# Interface substitutions in a minibinder against PTS sugar transporter subunit IIB

A helical glycine, its backbone unshielded by any side chain, lay among the hydrophobic residues of the binding site on PTS sugar transporter subunit IIB from Bacillota. A 76-residue minibinder was varied against this target, and each variant was compared with the best design so far, the incumbent. No experiments stand behind the structures or binding outcomes; all are predictions.

Target sequence: MKIVLICYAGMSTSLLVNKMKKVAEERNLVLDIDAYAASEIHDVLDSVDVVLLGPQARYALNEVKKITDPKGIPAAVIDSVVYGLMNAKAVLDMALELIQNK

Starting binder sequence: SREEVIRLAREFYDLVMGFPDITPEDFREYEDELEMFTVVARMLENGEVDLTDEEIAAYIEMARHAIRDFRRRFLQ

Co-folded model of the target and the binder:
Amino acid sequence: MKIVLICYAGMSTSLLVNKMKKVAEERNLVLDIDAYAASEIHDVLDSVDVVLLGPQARYALNEVKKITDPKGIPAAVIDSVVYGLMNAKAVLDMALELIQNK
Amino acid sequence: SREEVIRLAREFYDLVMGFPDITPEDFREYEDELEMFTVVARMLENGEVDLTDEEIAAYIEMARHAIRDFRRRFLQ
Repeated sequence: MKIVLICYAGMSTSLLVNKMKKVAEERNLVLDIDAYAASEIHDVLDSVDVVLLGPQARYALNEVKKITDPKGIPAAVIDSVVYGLMNAKAVLDMALELIQNK
Repeated sequence: SREEVIRLAREFYDLVMGFPDITPEDFREYEDELEMFTVVARMLENGEVDLTDEEIAAYIEMARHAIRDFRRRFLQ
């Protein structure tokens, strides 16, 4: 399973991804979790199961959906407070729920 | 620092809410980010959340980027 985050490329994104990987390990889940800028999305959607956008990347949702919708890949914006608190458990739960309900 | 996060959140709030020509469509794009900074800054100020030094640094970077990006897009 591959989860892609579209966020501002910086310290907050790296920190959230690392926290999500730790939660996945604790749950014994084999997940591939990576983050990209919105401008990079065209180059990275091979074998992606879900795309989550940070609140600062909401502006890109429509463009992302133009790519993900034809491929049947769910895409959604992470709740701003969940992201702001770096609640990796809630972000991972959101991703898994979207994948399950494809 | 905590104080800098709070100051930058207030600066971004004042910048966005004080911009007279913001369209409803543009505001909708900033709405989530504004909520994020405002809520987290309030929680830090009130002692409701405890962020590590690394998390604080990450917030400062995000907030400065948001302010620069808004100024570039809508001001000079």

In the starting model, binder helix 2 ran past that glycine, target G84, and covered target P55, Q56, R58, S80, V81 and L85. Helix 3 also reached G84 and lay against target Y8, M11, S12 and L15. All substitutions below were in the binder.

## The polar side of helix 2

The variant with R28→E and E33→Q was at about parity with the starting design in predicted affinity and was not kept. Position 28 only grazed target R58 with either charge, and glutamine at 33 rested against target Q56 as glutamate had.

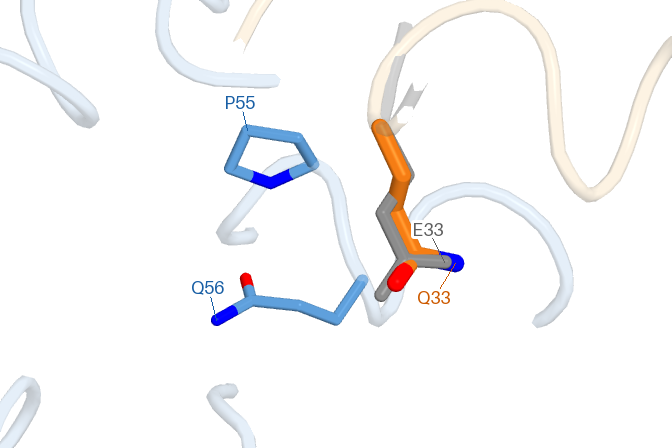
E33→Q beside target P55 and Q56, with the old side chain in gray, the new one in orange and target residues in blue. Only one of the repeated predictions is pictured each time, with dashes for its possible hydrogen bonds; the description keeps to bonds found in a majority of the models.

With E35→K, binding would probably be greatly improved, and this variant became the incumbent. Glutamate had hydrogen-bonded to target S80, whereas lysine lay against target V81. Binder E61 gained a hydrogen bond to the target S12 backbone and binder M62 reached target M86, although some other packing lapsed. A positive charge may have suited the neighbourhood of target D79, though no salt bridge appeared.

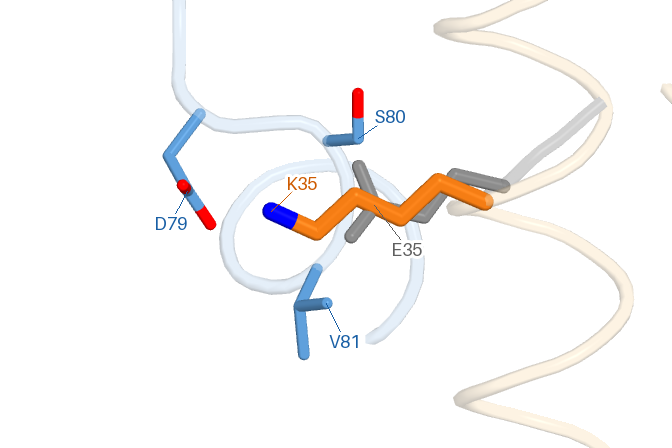
E35→K with target D79, S80 and V81.

## The hydrophobic middle and its flanks

For M62→N, predicted affinity was far lower than the incumbent's. Methionine had touched target S12, Q56, Y83 and M86, bridging separate stretches of the chain, while asparagine made only glancing contacts. The shorter, polar side chain probably could not fill that space.

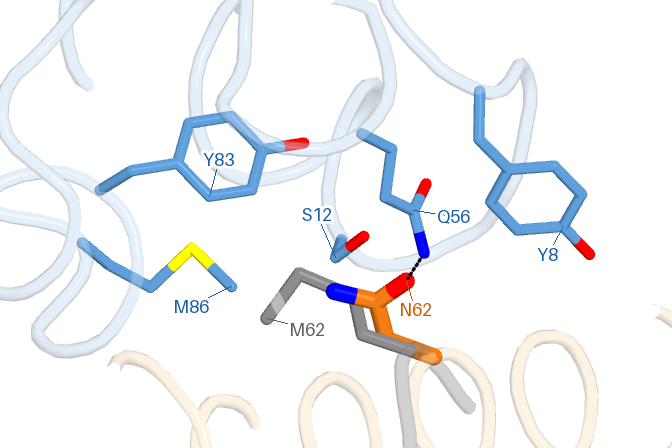
M62→N among target Y8, S12, Q56, Y83 and M86.

What M36→H with V39→R did to predicted binding was reduce it sharply. M36 had covered target S80, Y83 and G84, and V39 had met target V81. The variant could not be placed reliably, so its contacts were unknown. Polar groups plausibly suited this nonpolar patch poorly, but neither substitution could be blamed alone.

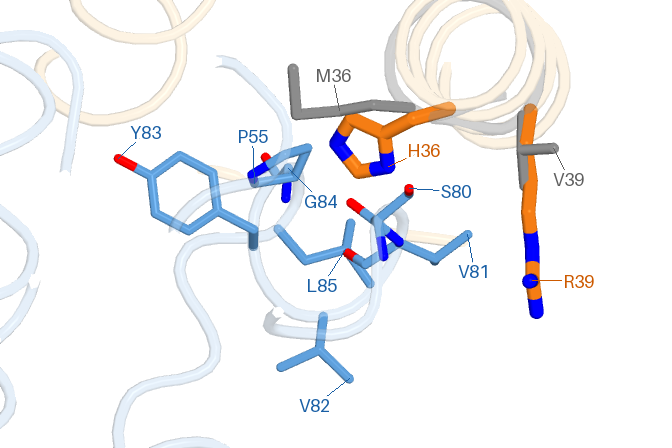
M36→H and V39→R laid onto the earlier design's pose, with target P55 and S80 through L85.

V39→G and H65→Q, when placed in the incumbent, shifted predicted binding unfavorably. Glycine scarcely reached target V81, and glutamine did not maintain the histidine's contact with target Y8. The missing valine side chain, glycine's low helix propensity or the loss of a ring beside the tyrosine could each have contributed.

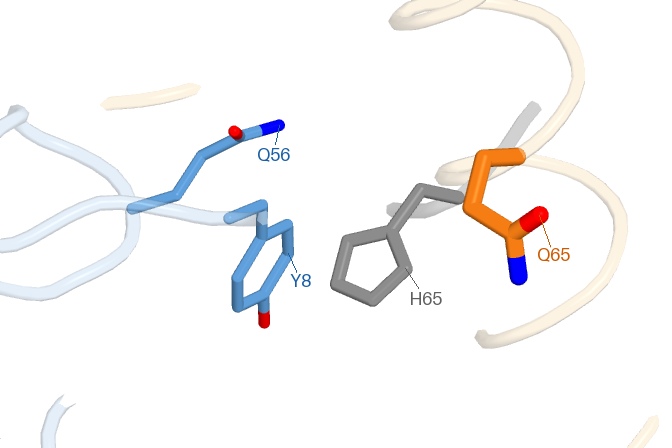
H65→Q with target Y8 and Q56.

V40→I amounted to a large downgrade in predicted binding. Both side chains sat against target G84 and L85, so the local contacts did not explain it. Elsewhere, hydrogen bonds from binder E33 to target Q56 and from binder E61 to the target S12 backbone disappeared. One reading is that an extra methylene, held so close to the target backbone, displaced the binder.

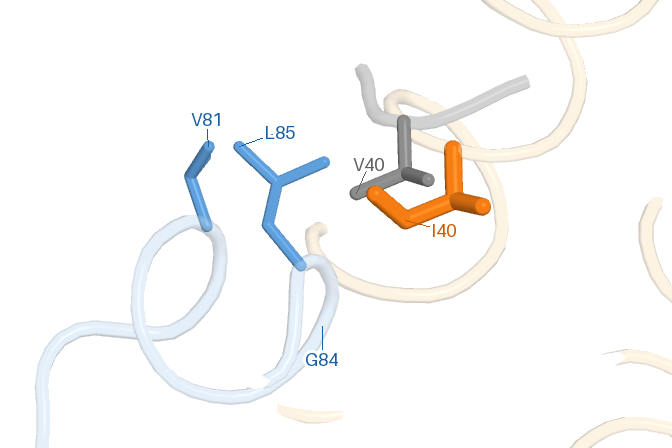
V40→I against target V81, G84 and L85.

## Helix 3 and the target's Y8 region

The variant with A58→S and E61→K showed a large loss of predicted affinity. Serine preserved the alanine's contact with target S12 and added a hydrogen bond to its backbone. E61, however, had lain against target Y8, G10 and M11, hydrogen-bonding to the M11 and S12 backbone and the S12 side chain, and lysine merely brushed M11. Backbone amides and a hydroxyl can cradle a carboxylate, making the charge reversal the likelier cause, though it was not isolated.

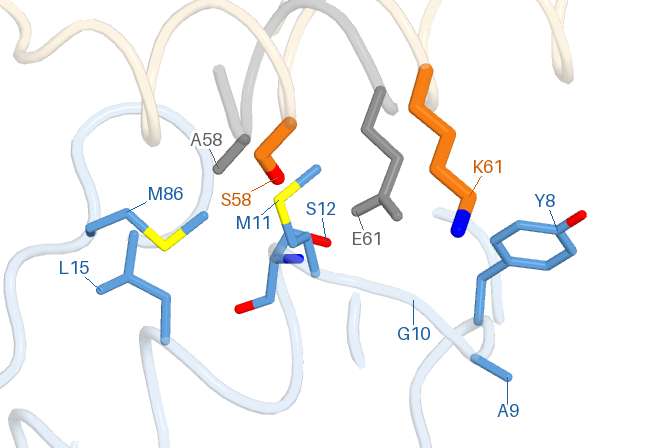
E61→K and A58→S with target Y8 through S12, L15 and M86.

If M36→T and H65→L were made together, binding would probably be severely compromised. No dependable pose emerged to show what replaced the contacts of M36 with target S80, Y83 and G84, or of H65 with target Y8. Threonine lacks methionine's reach and leucine lacks histidine's ring, and either deficit might have mattered.

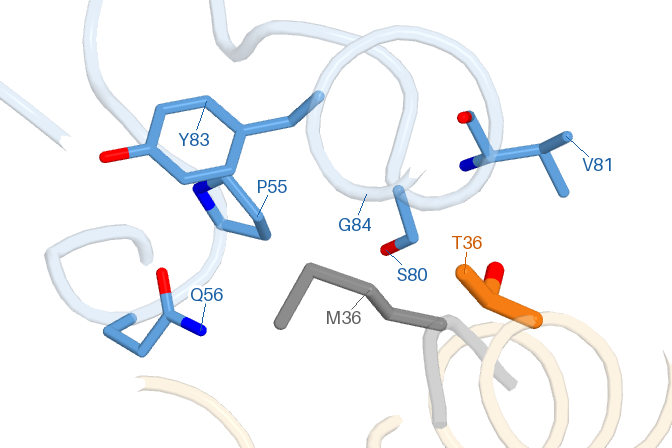
M36→T with target P55, Q56, S80, V81, Y83 and G84.

For A66→E, computed affinity fell far below the incumbent's. Alanine had only skimmed target Q56, and glutamate only skimmed target Y8. Contacts shifted elsewhere, including loss of the hydrogen bond between binder E33 and target Q56. The direct contacts explained little, but a larger, charged residue may have disturbed its neighbours.

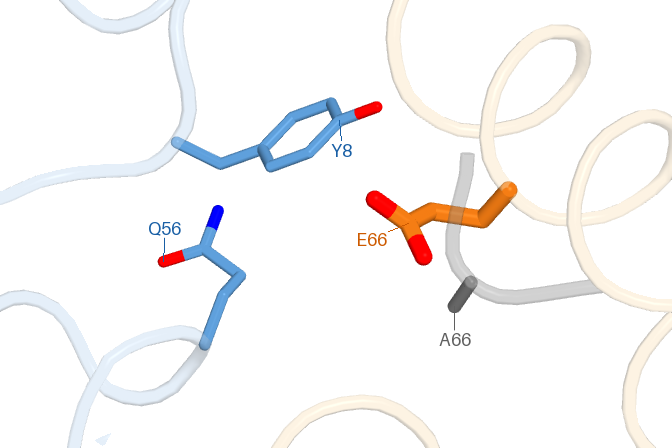
A66→E near target Y8 and Q56.

## Around target Q56 and G84

The effect of E33→Q with Y59→N was to improve predicted binding, and both were carried forward alongside K35. Glutamine retained the hydrogen bond to target Q56. Binder Y59 had no stable target contact in the incumbent, whereas asparagine hydrogen-bonded to the target G84 backbone, and binder M43 and L51 settled against target L85. The earlier neutral result with E33→Q pointed toward N59, but that test had a different background and companion substitution.

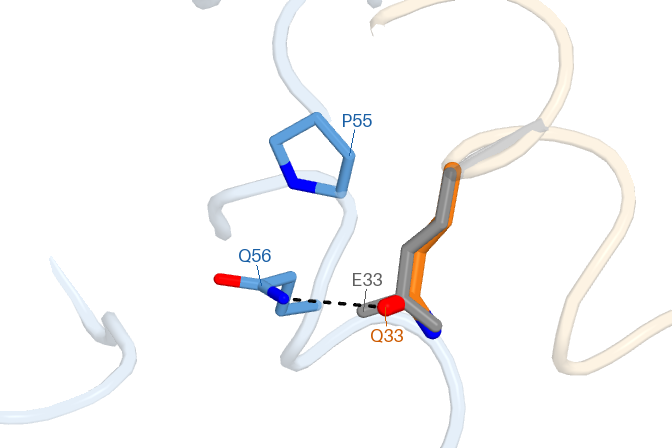
E33→Q with target P55 and Q56.

N59→H and H65→E, introduced into this incumbent, moved predicted binding in an unfavorable direction. Histidine still bonded to the target G84 backbone, and glutamate still touched target Y8. However, hydrogen bonds from binder Q33 to target Q56 and from binder E61 to the target S12 backbone were lost, suggesting that the local contacts survived at a cost to the wider fit.

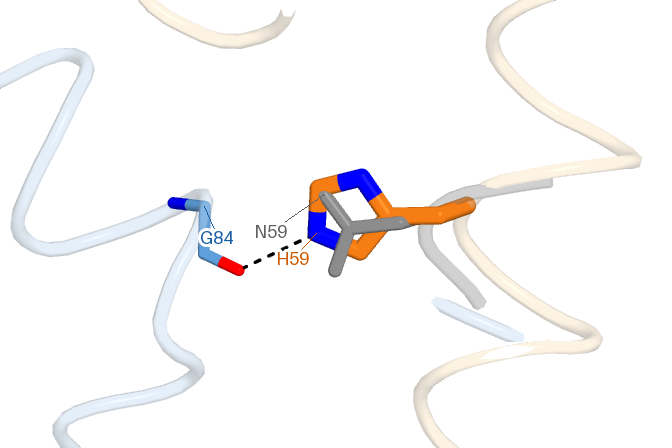
N59→H beside target G84.

Q33→V with L51→G represented a major downgrade in modelled binding. Valine touched target P55 and Q56 but could not supply glutamine's hydrogen bond, and glycine gave up the leucine's contact with target L85. Either loss, or a more flexible binder loop, could have been responsible.

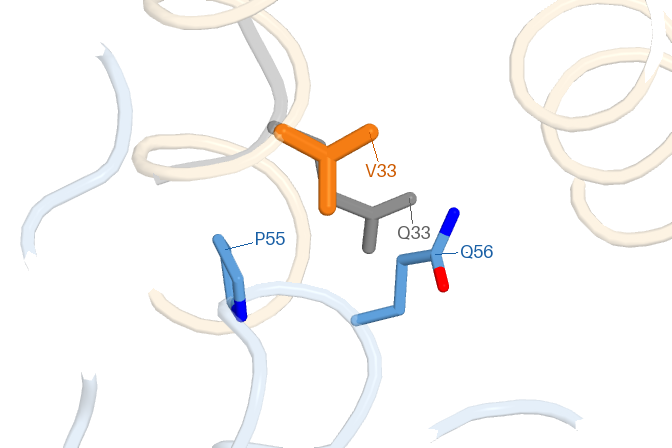
Q33→V with target P55 and Q56.

## The rim and the surroundings of target M11

The variant with K35→S and E61→V suffered a large loss of predicted affinity. Serine hardly reached target S80, where lysine had rested in this incumbent. Valine made none of the glutamate's hydrogen bonds to target M11 and S12 and kept only a faint contact with M11. This again suggested a need for the carboxylate, although removing the lysine may also have hurt.

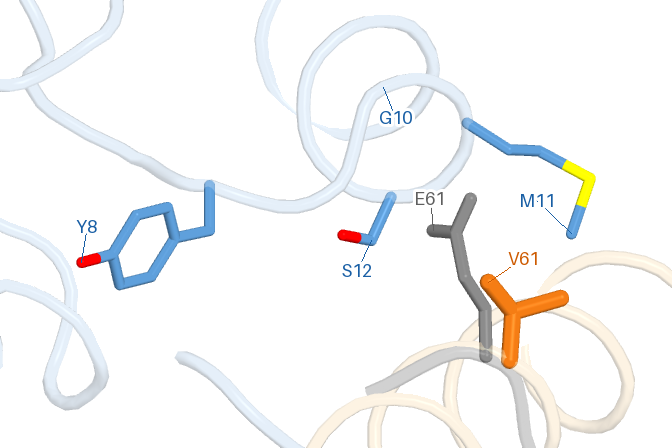
E61→V with target Y8, G10, M11 and S12.

Were R28→H and F37→Y introduced, binding would probably be compromised. Position 28 remained marginal to target R58, and tyrosine lost the phenylalanine's slight contact with target Q56. Binder Q33 and the backbone of binder M62 both stopped hydrogen-bonding to Q56. Since neither substituted position engaged the target much, the effect was presumably indirect.

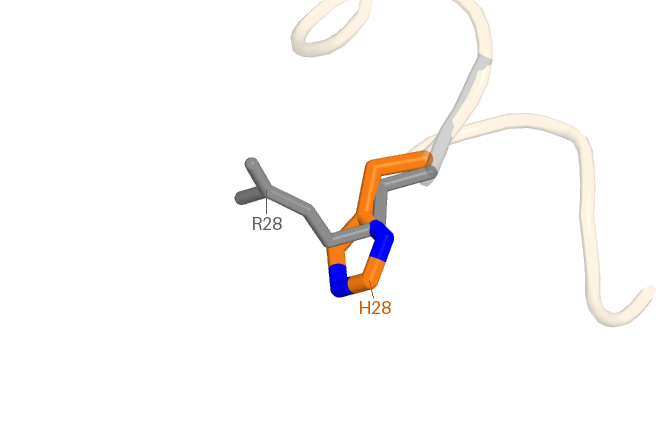
R28→H, with no target residue close enough to be drawn.

For D53→E with E61→D, predicted affinity was similar to that of the incumbent, which was retained. Position 53 had no lasting target contact in either form. Aspartate at 61 kept the packing and backbone hydrogen bond at target M11 but not the contacts with target Y8, G10 and S12. Set beside the lysine and valine variants, this implied that an anchored acid mattered more than glutamate's full reach.

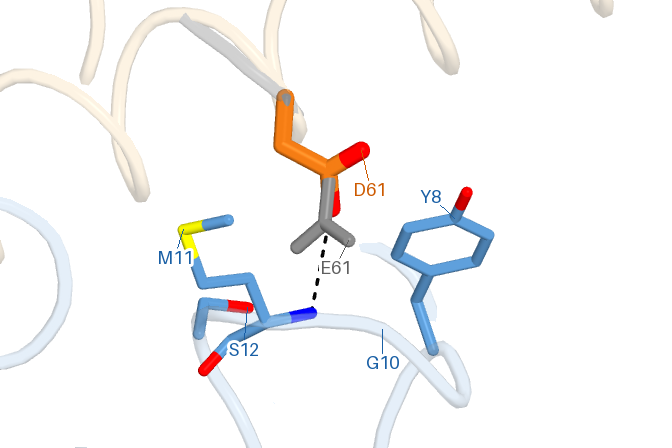
E61→D with target Y8, G10, M11 and S12.

What D26→E with A57→D did to predicted binding was essentially nothing, and neither was kept. Position 26 stayed out of steady contact, and aspartate at 57 leaned on target M11 as alanine had. A new hydrogen bond from binder E61 to target Y8 brought no evident benefit.

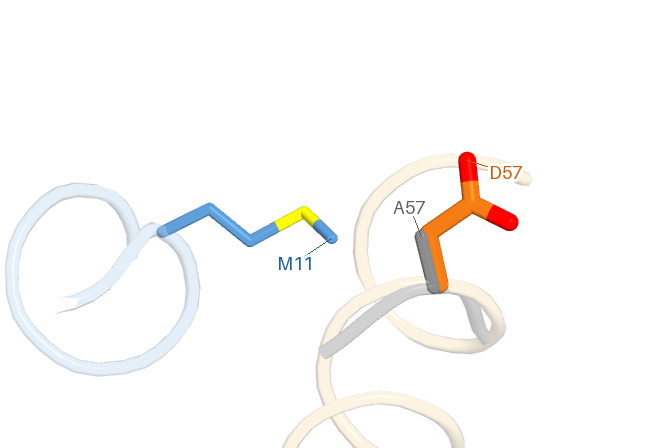
A57→D beside target M11.

K35→W, placed in the incumbent, shifted predicted binding unfavorably. Lysine had lain against target S80, whereas the bulkier tryptophan only grazed S80 and V81, and the hydrogen bonds from binder Q33 and M62 to target Q56 lapsed. As with the original glutamate, the result was consistent with a preference here for a flexible, positive side chain.

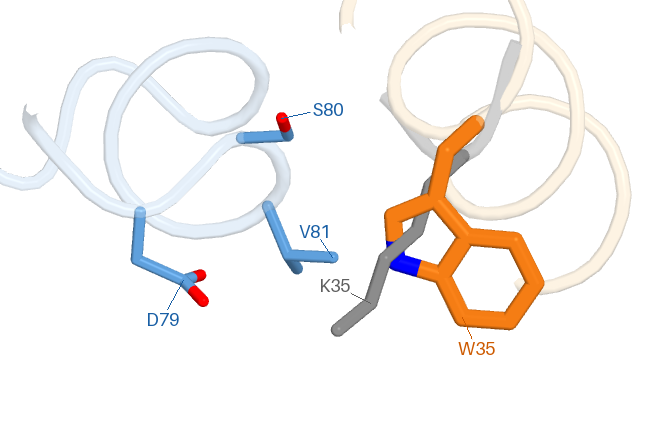
K35→W with target D79, S80 and V81.

## The interface as a whole

The best design carried E33→Q, E35→K and Y59→N. Its predicted binding was far better than that of the starting design, and its interface was modelled with confidence.

Final binder sequence: SREEVIRLAREFYDLVMGFPDITPEDFREYEDQLKMFTVVARMLENGEVDLTDEEIAANIEMARHAIRDFRRRFLQ

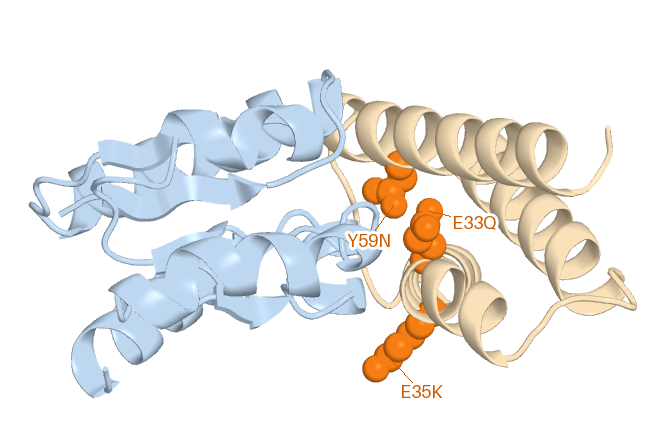
The final complex, with the target in pale blue, the binder in pale orange and side chains that differ from the start as orange spheres.

The predictions favored a closely fitted hydrophobic centre: methionines at binder positions 36 and 62 reaching target Y83, valines at 39 and 40 over target V81 and G84, and M43, V49 and L51 around target L85. Single substitutions supported M62 and V40, while the evidence for M36, V39 and L51 came from pairs.

Around that centre, they favored lysine at binder position 35 near target S80 and an acid at 61 against the target M11 backbone. The favored design also offered amides at 33 and 59 for hydrogen bonds to target Q56 and G84, and histidine at 65 against target Y8, although these positions and 61 were only changed in pairs.

The predictions argued against a short polar residue at binder position 62, even the step up to isoleucine at 40, glutamate at 66, and glutamate or tryptophan at 35. Less directly, they also disfavored removing the acid at 61 or replacing the hydrophobic contacts with glycine or polar side chains.